# Nanobody variants against a DUF424 domain-containing protein

The target was a DUF424 domain-containing protein.

Target sequence: MPQLRIRHTQGETLVTICDEELIGEKFEEGELKLEVKNSFYEGKEASVEECINALKEATIANLVGSIVKHAIKAQIINPKNVLRIQDVPHAQMARL

Starting nanobody, numbered sequentially along the chain: QLQLVESGGGLVQPGGSLRLSCAASGFTFSYYNMAWVRQPHGKGLEYIATILLFGSQAWYSDSVKGRFTISRDNAKNTLYLQMNSLKPEDTAMYYCAKTSLSGGPFGDIDYKGQGTQVTVSS

Structure prediction before any mutation:
């Protein structure tokens, strides 16, 4: 299940979403290093629908894992802006 | 080899402007969020601005918002900081920083350069 975390800071709405099983893991491929830190990604269990709704309100988003494909289908994430590290998809989004 | 080389610092009067540059090499620049951090003499590091890996969005600390503008040129592997309306409290060593992929505006610093001194004095 996705882990959803919403933070409001300095006029921004920051949404992070990560698969629960990826939290705490490190992925490395060539120069790319992705550490899925608990302190940044750990949130509450949420459905895909809840995650997509949160992303529609986000000004900044950071996505790791299975949610990325759903965000692409919802036209929130451009598939050209997705990084993959050991087949783990990562994408970021900002609205300003 | 990974390098971040800052330039453009100097002595300027209050109300003045400076433009900092940071030449990046040794990594794929466009894949990373980049930041400017500063360190006033005898004090800790302060995040002042961050720009996301596709250059579309920037975050600013309240201390510089409205006065400073971060930008990046991914074709030239260069990060910029335009500093306007400079104040004596902006006096610090300014560092260009590469931040982790898993961090947004609050990500860990993977590497920072040697810095460029900015001194604002009447």

Binding was never measured; every structure and outcome described here is a computed prediction.

## Trial 1: F54→Y

The first change added a hydroxyl to the ring of F54, in the binder's CDR2 loop. The starting design had no reliable placement on the target, so the partners of F54 were unknown. With F54→Y introduced, the nanobody was predicted to be neither a tighter nor a weaker binder. Its placement remained uncertain, and the starting sequence stayed the best design so far.

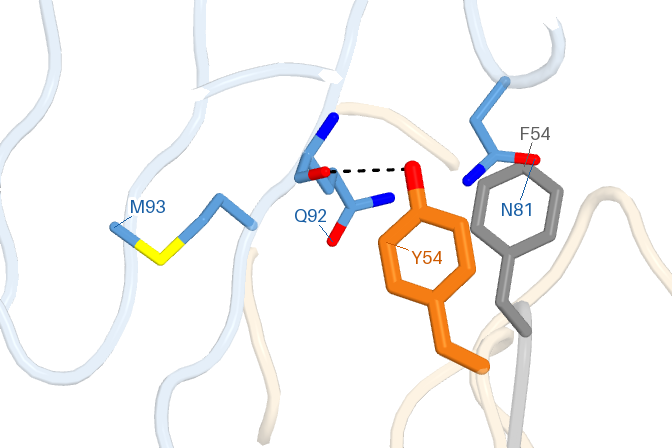
The binder's F54→Y change, with the old side chain in gray, the new one in orange, and target residues N81, Q92 and M93 in blue. Dashes in these pictures mark polar contacts in a single prediction; only those that persist from model to model count as bonds in the text.

## Trial 2: S102→R

S102, a small polar residue in the binder's CDR3 with no established contacts, became a long, positively charged arginine. The variant was expected to bind more weakly than the best design so far. It also lacked a dependable binding orientation, so contacts could not show whether size or charge was responsible.

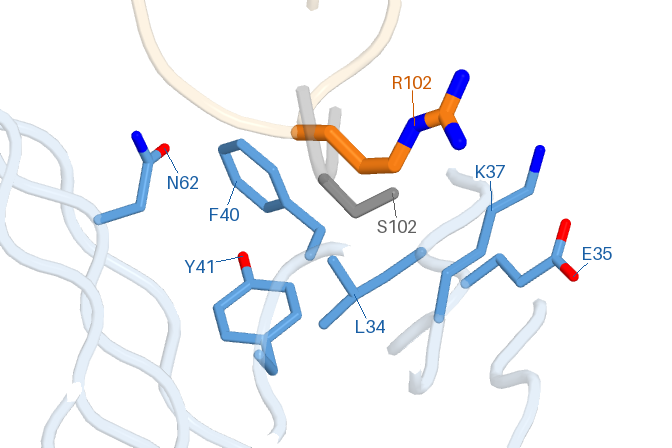
S102→R on the binder, shown with target residues L34, E35, K37, F40, Y41 and N62.

## Trial 3: S102→F

The same serine, its partners still undefined, was replaced by an aromatic, uncharged phenylalanine. Built into the best design so far, S102→F loosened predicted binding. No trustworthy interface emerged. Since a neutral ring and a cation had both lost ground, added bulk or the missing hydroxyl seemed a likelier cause than charge alone.

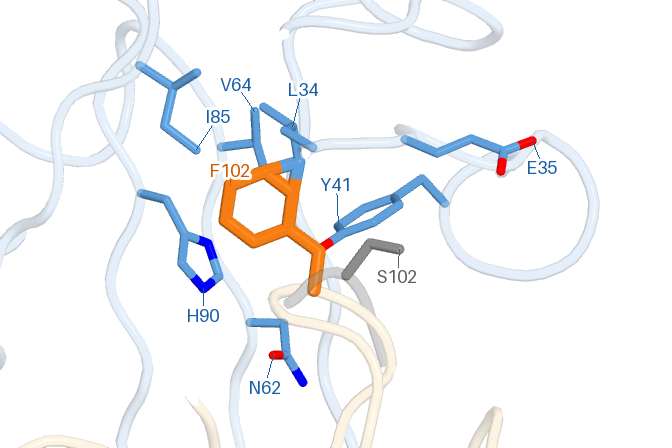
S102→F on the binder, with target residues including L34, E35, Y41 and H90.

## Trial 4: S102→K

This trial put lysine, a flexible chain ending in a positive charge, in place of the binder's S102, again with no known contacts to go on. Once S102→K was introduced, the nanobody became a weaker binder in the prediction. The complex remained unresolved, but all three replacements were larger than serine, which suggested a need for a small or hydroxyl-bearing side chain. S102 was retained.

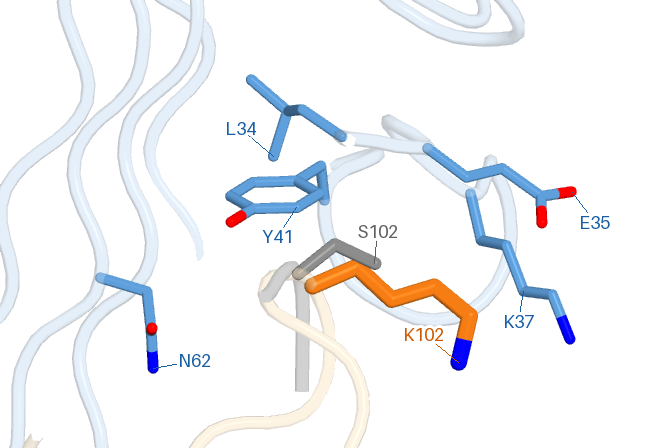
S102→K on the binder, shown with target residues L34, E35, K37, Y41 and N62.

## Trial 5: Y32→T

In the binder's CDR1, Y32→T exchanged a large aromatic residue for a short, branched one that still carried a hydroxyl. What the tyrosine touched could not be assigned. The variant was expected to bind about as tightly as the best design so far. With neither version convincingly docked, this said little about the ring's role, and the change was not kept.

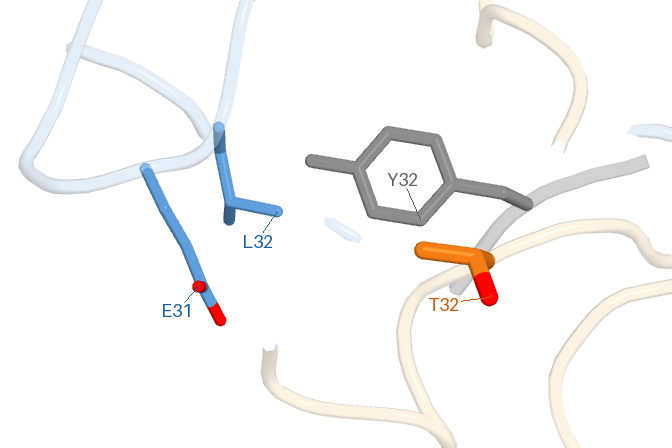
Y32→T on the binder, with target residues E31 and L32.

## Trial 6: N33→D

The neighbouring binder residue, N33, likewise had no assignable partner. Aspartate kept its shape while turning a neutral amide into a negative carboxylate. Engineered into the best design so far, N33→D weakened computed binding and was dropped. There were no reliable contacts to explain this, although the similar shapes pointed to charge or a lost hydrogen-bond donor.

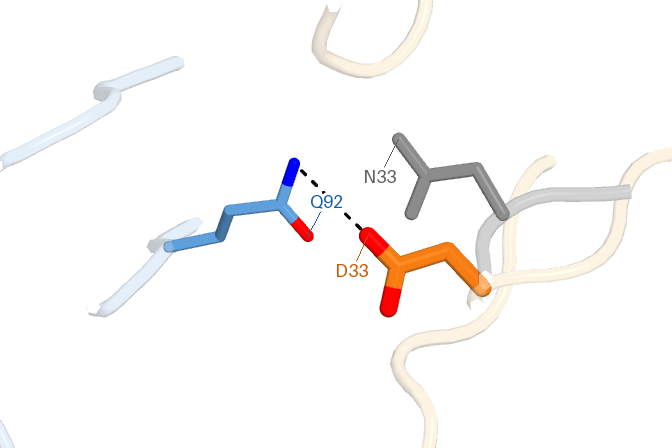
N33→D on the binder, with target residue Q92.

## Trial 7: G103→Q

G103→Q added a polar side chain to the binder's CDR3, at a flexible position whose surroundings were uncertain. With glutamine in place, the modelled nanobody bound neither more tightly nor more weakly. It still had no settled position on the target, so the value of flexibility here remained open. Glycine stayed.

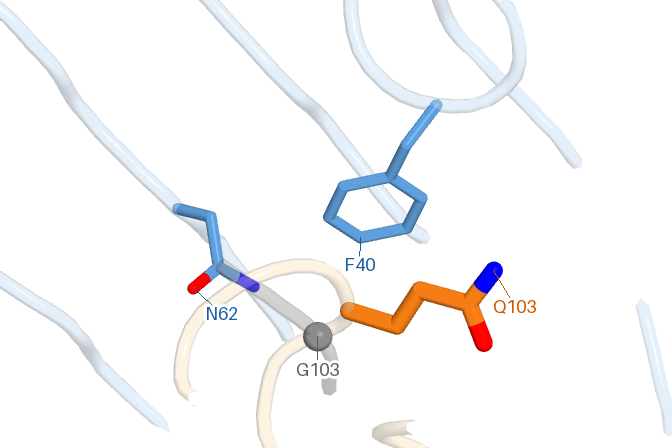
G103→Q on the binder, with target residues F40 and N62.

## Trial 8: Y31→M

The binder's Y31, in CDR1 and without defined contacts, became methionine, trading a rigid ring for a flexible nonpolar chain. Compared with the best design so far, the variant was expected to hold the target more weakly. Loss of the broad aromatic surface may have mattered, but the complex was too uncertain to show it. Y31 was kept.

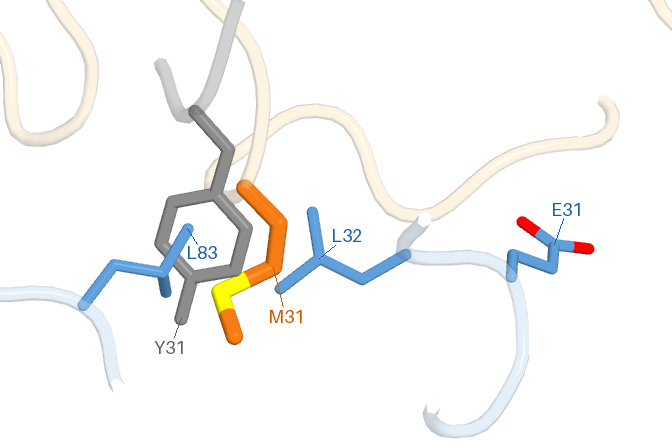
Y31→M on the binder, with target residues E31, L32 and L83.

## Trial 9: W59→Y

W59, at the edge of the binder's CDR2, had no contacts that could be trusted either. It was replaced by tyrosine, a smaller aromatic that can also donate a hydrogen bond. Placed in the best design so far, W59→Y left predicted binding about the same. The variant's orientation was too doubtful to interpret, and the starting sequence was again carried forward.

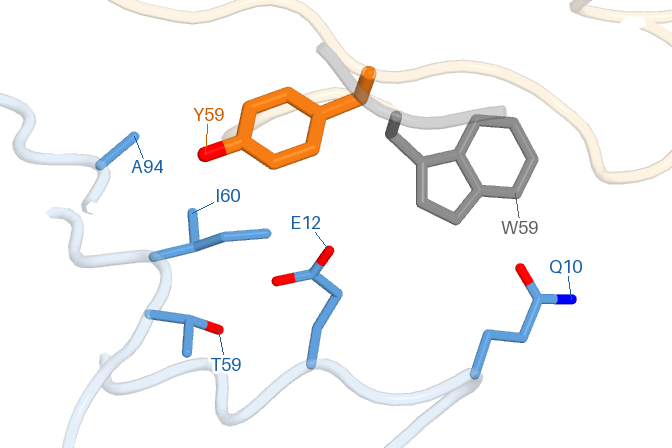
W59→Y on the binder, shown with target residues Q10, E12, T59, I60 and A94.

## Trial 10: L101→R

In the binder's CDR3, the nonpolar L101, with no known partners, gave way to arginine. Once L101→R was introduced, the nanobody became a tighter predicted binder and the best design so far.

The complex now had a credible arrangement. R101 lay against the target's strand residues L83 and H90 and formed a hydrogen bond to H90. Arginine probably suited this patch because its long stem can cover nonpolar surface while its tip donates hydrogen bonds, which a leucine side chain cannot do.

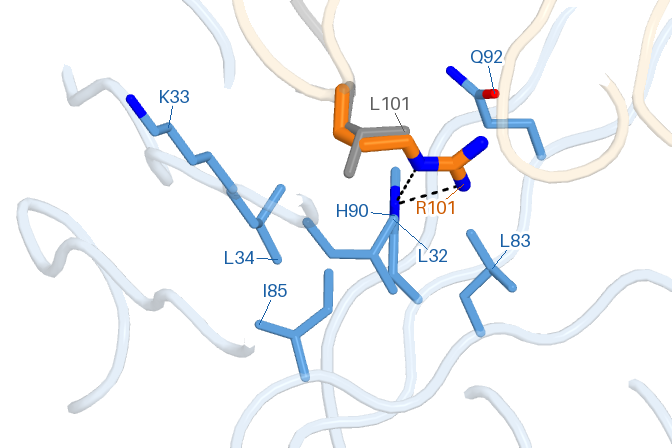
L101→R on the binder, with target residues including L32, L83, H90 and Q92.

## Trial 11: Y32→F

With R101 in place, the binder's Y32 rested against the target's loop residue E31 and hydrogen-bonded to both its side chain and its backbone. Y32→F removed only the hydroxyl. The variant was expected to bind far more tightly than the best design so far, and it took over that role.

F32 gave up those hydrogen bonds but kept contact with E31 and also reached the target's L32. Elsewhere, binder R101 gained a hydrogen bond to the backbone of target H90. A fully nonpolar ring may have fitted better beside the leucine and let the surrounding interface settle. Threonine, which had made little difference in the starting background, offered no such ring.

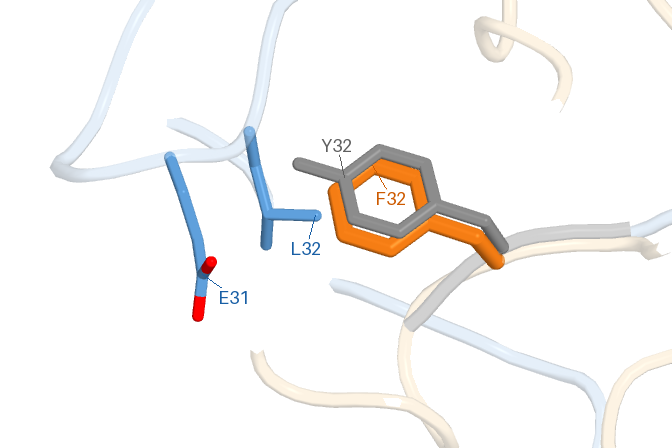
Y32→F on the binder, with target residues E31 and L32.

## Trial 12: A58→Y

The binder's A58, which only grazed A94, R95 and L96 at the end of the target chain, was enlarged to tyrosine. Engineered into the best design so far, A58→Y loosened modelled binding and was not kept. The new ring leaned on target L96, and the contacts did not explain the decline. Covering a terminal loop residue may have offered too little to pay for accommodating the bulk.

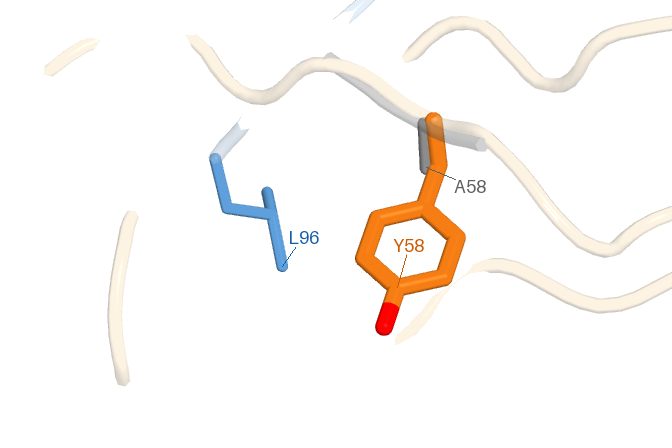
A58→Y on the binder, with target residue L96.

## Trial 13: Y31→D

The binder's Y31 lay across the target's E31, L32 and L83, and this trial replaced it with a short, acidic aspartate. With Y31→D introduced, the nanobody was predicted to be a far weaker binder, so tyrosine stayed.

D31 lost that packing and put a negative charge close to target E31. Binder R101 lost its hydrogen bond to the target's H90 backbone, and binder L52 lost contact with target Q92. New contacts, from binder R101 to target L34 and Q92 and from binder P105 to target F40, did not compensate. Taken with the methionine result, this suggested that the ring itself mattered, with charge repulsion probably adding to the cost.

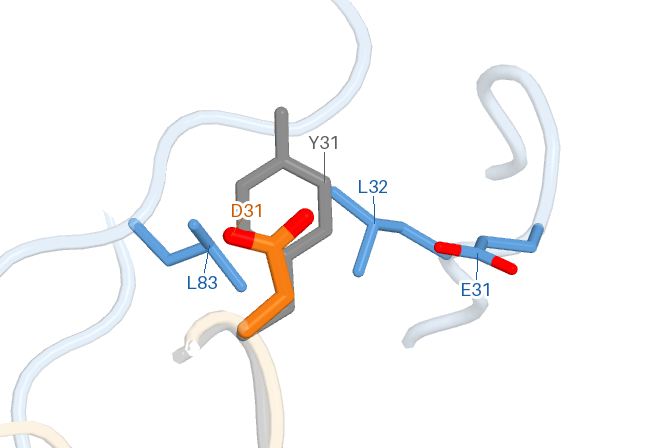
Y31→D on the binder, with target residues E31, L32 and L83.

## Trial 14: R101→G

The binder's R101 sat against target L83 and H90, hydrogen-bonding to the side chain and backbone of H90. Glycine removed its side chain altogether. The R101→G variant was expected to bind far more weakly than the best design so far, and it was discarded.

The nanobody could no longer be placed reliably, even with F32 present. As leucine had also left the placement uncertain, arginine appeared to anchor the complex, although glycine may additionally have made CDR3 too flexible.

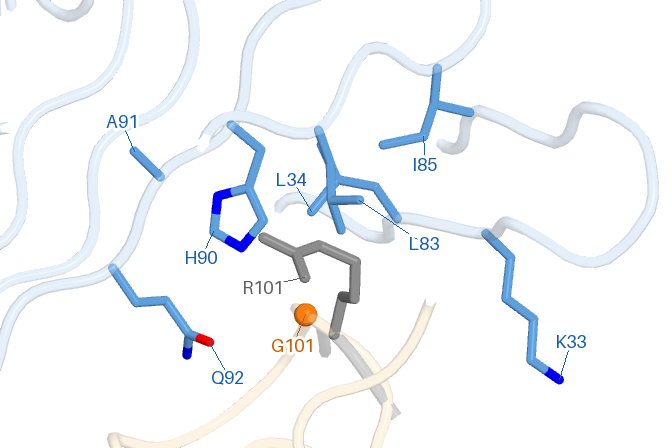
R101→G on the binder, with target residues including L34, L83, H90 and Q92.

## Trial 15: L52→Y

L52, in the binder's CDR2, contacted the target's strand residues Q92 and M93. It was changed to the larger, more rigid tyrosine. Built into the best design so far, L52→Y greatly loosened predicted binding, and leucine was retained.

Y52 kept both partners and extended to target A94. However, binder F106 lost its own contact with A94, and R101 lost its hydrogen bond to the target's H90 backbone. The ring probably crowded an occupied part of the interface, gaining surface at the expense of CDR3.

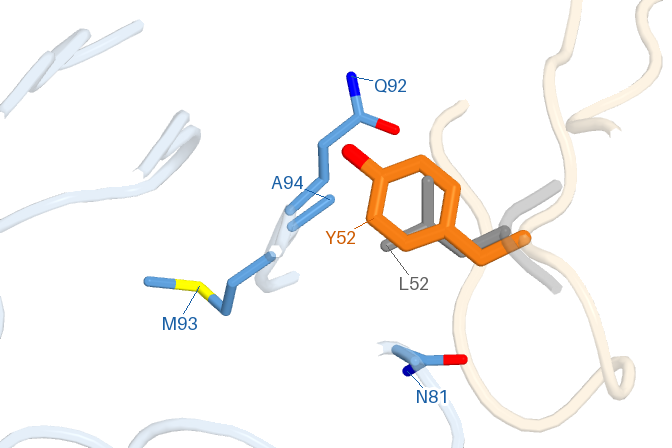
L52→Y on the binder, shown with target residues N81, Q92, M93 and A94.

## Trial 16: N33→L

The binder's N33, which formed a hydrogen bond to target Q92, became leucine, similar in size but nonpolar. Once N33→L was introduced, the nanobody was computed to be a tighter binder, and the change was kept.

L33 nestled against Q92 in place of the hydrogen bond, while binder L52 exchanged its contact with target Q92 for one with N81. A close nonpolar fit may have been worth more here than a polar bond that competes with water. That reading also agreed with the poorer result for the charged aspartate.

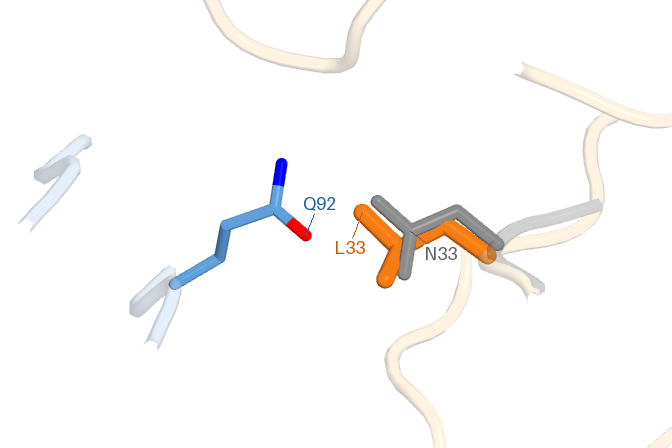
N33→L on the binder, with target residue Q92.

## The best design overall

The best design combined L101→R, Y32→F and N33→L. It had a confidently modelled interface and was predicted to bind far more tightly than the starting nanobody.

Final sequence: QLQLVESGGGLVQPGGSLRLSCAASGFTFSYFLMAWVRQPHGKGLEYIATILLFGSQAWYSDSVKGRFTISRDNAKNTLYLQMNSLKPEDTAMYYCAKTSRSGGPFGDIDYKGQGTQVTVSS

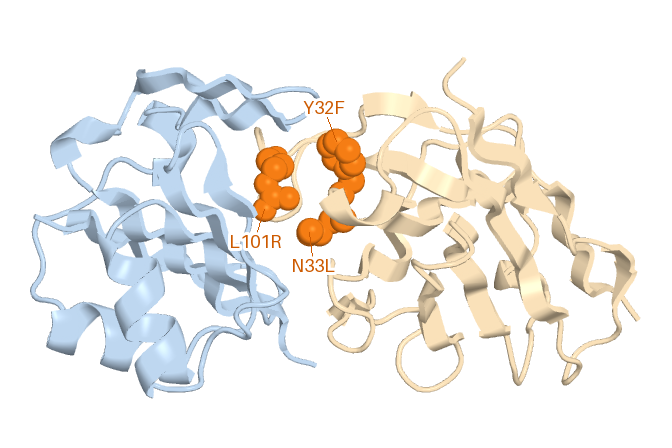
The whole final complex, with the target in pale blue, the binder in pale orange and the side chains that differ from the start as orange spheres.

## What this target wants from a binder

The predictions favored arginine at binder position 101, lying on target L83 and H90 and hydrogen-bonding to H90. In CDR1 they favored aromatic and nonpolar surface: Y31 over target E31, L32 and L83, a ring without a hydroxyl at position 32, and leucine at 33 against target Q92. Leucine was preferred to tyrosine at 52, beside target N81 and M93. Small residues fared best at 58 and at 102, where serine hydrogen-bonded to the backbone of target E35 in the final complex.

Other binder residues completed the modelled interface, though their side-chain preferences were not established. T28 hydrogen-bonded to target E31, the backbones of L53 and F54 to target N81, Q57 to the backbone of target A94, and W59 to target E12. Binder W59, Y60, P105 and F106 together covered the target's nonpolar L14, F40, I60, A94 and L96.

The predictions disfavored aspartate at binder positions 31 and 33, loss of the ring at 31 or the arginine at 101, and added bulk at 52, 58 or 102. Giving up a hydrogen bond for nonpolar packing was favorable at 32 and 33, whereas every variant that lost the bond between binder R101 and the target's H90 backbone was predicted to bind far more weakly.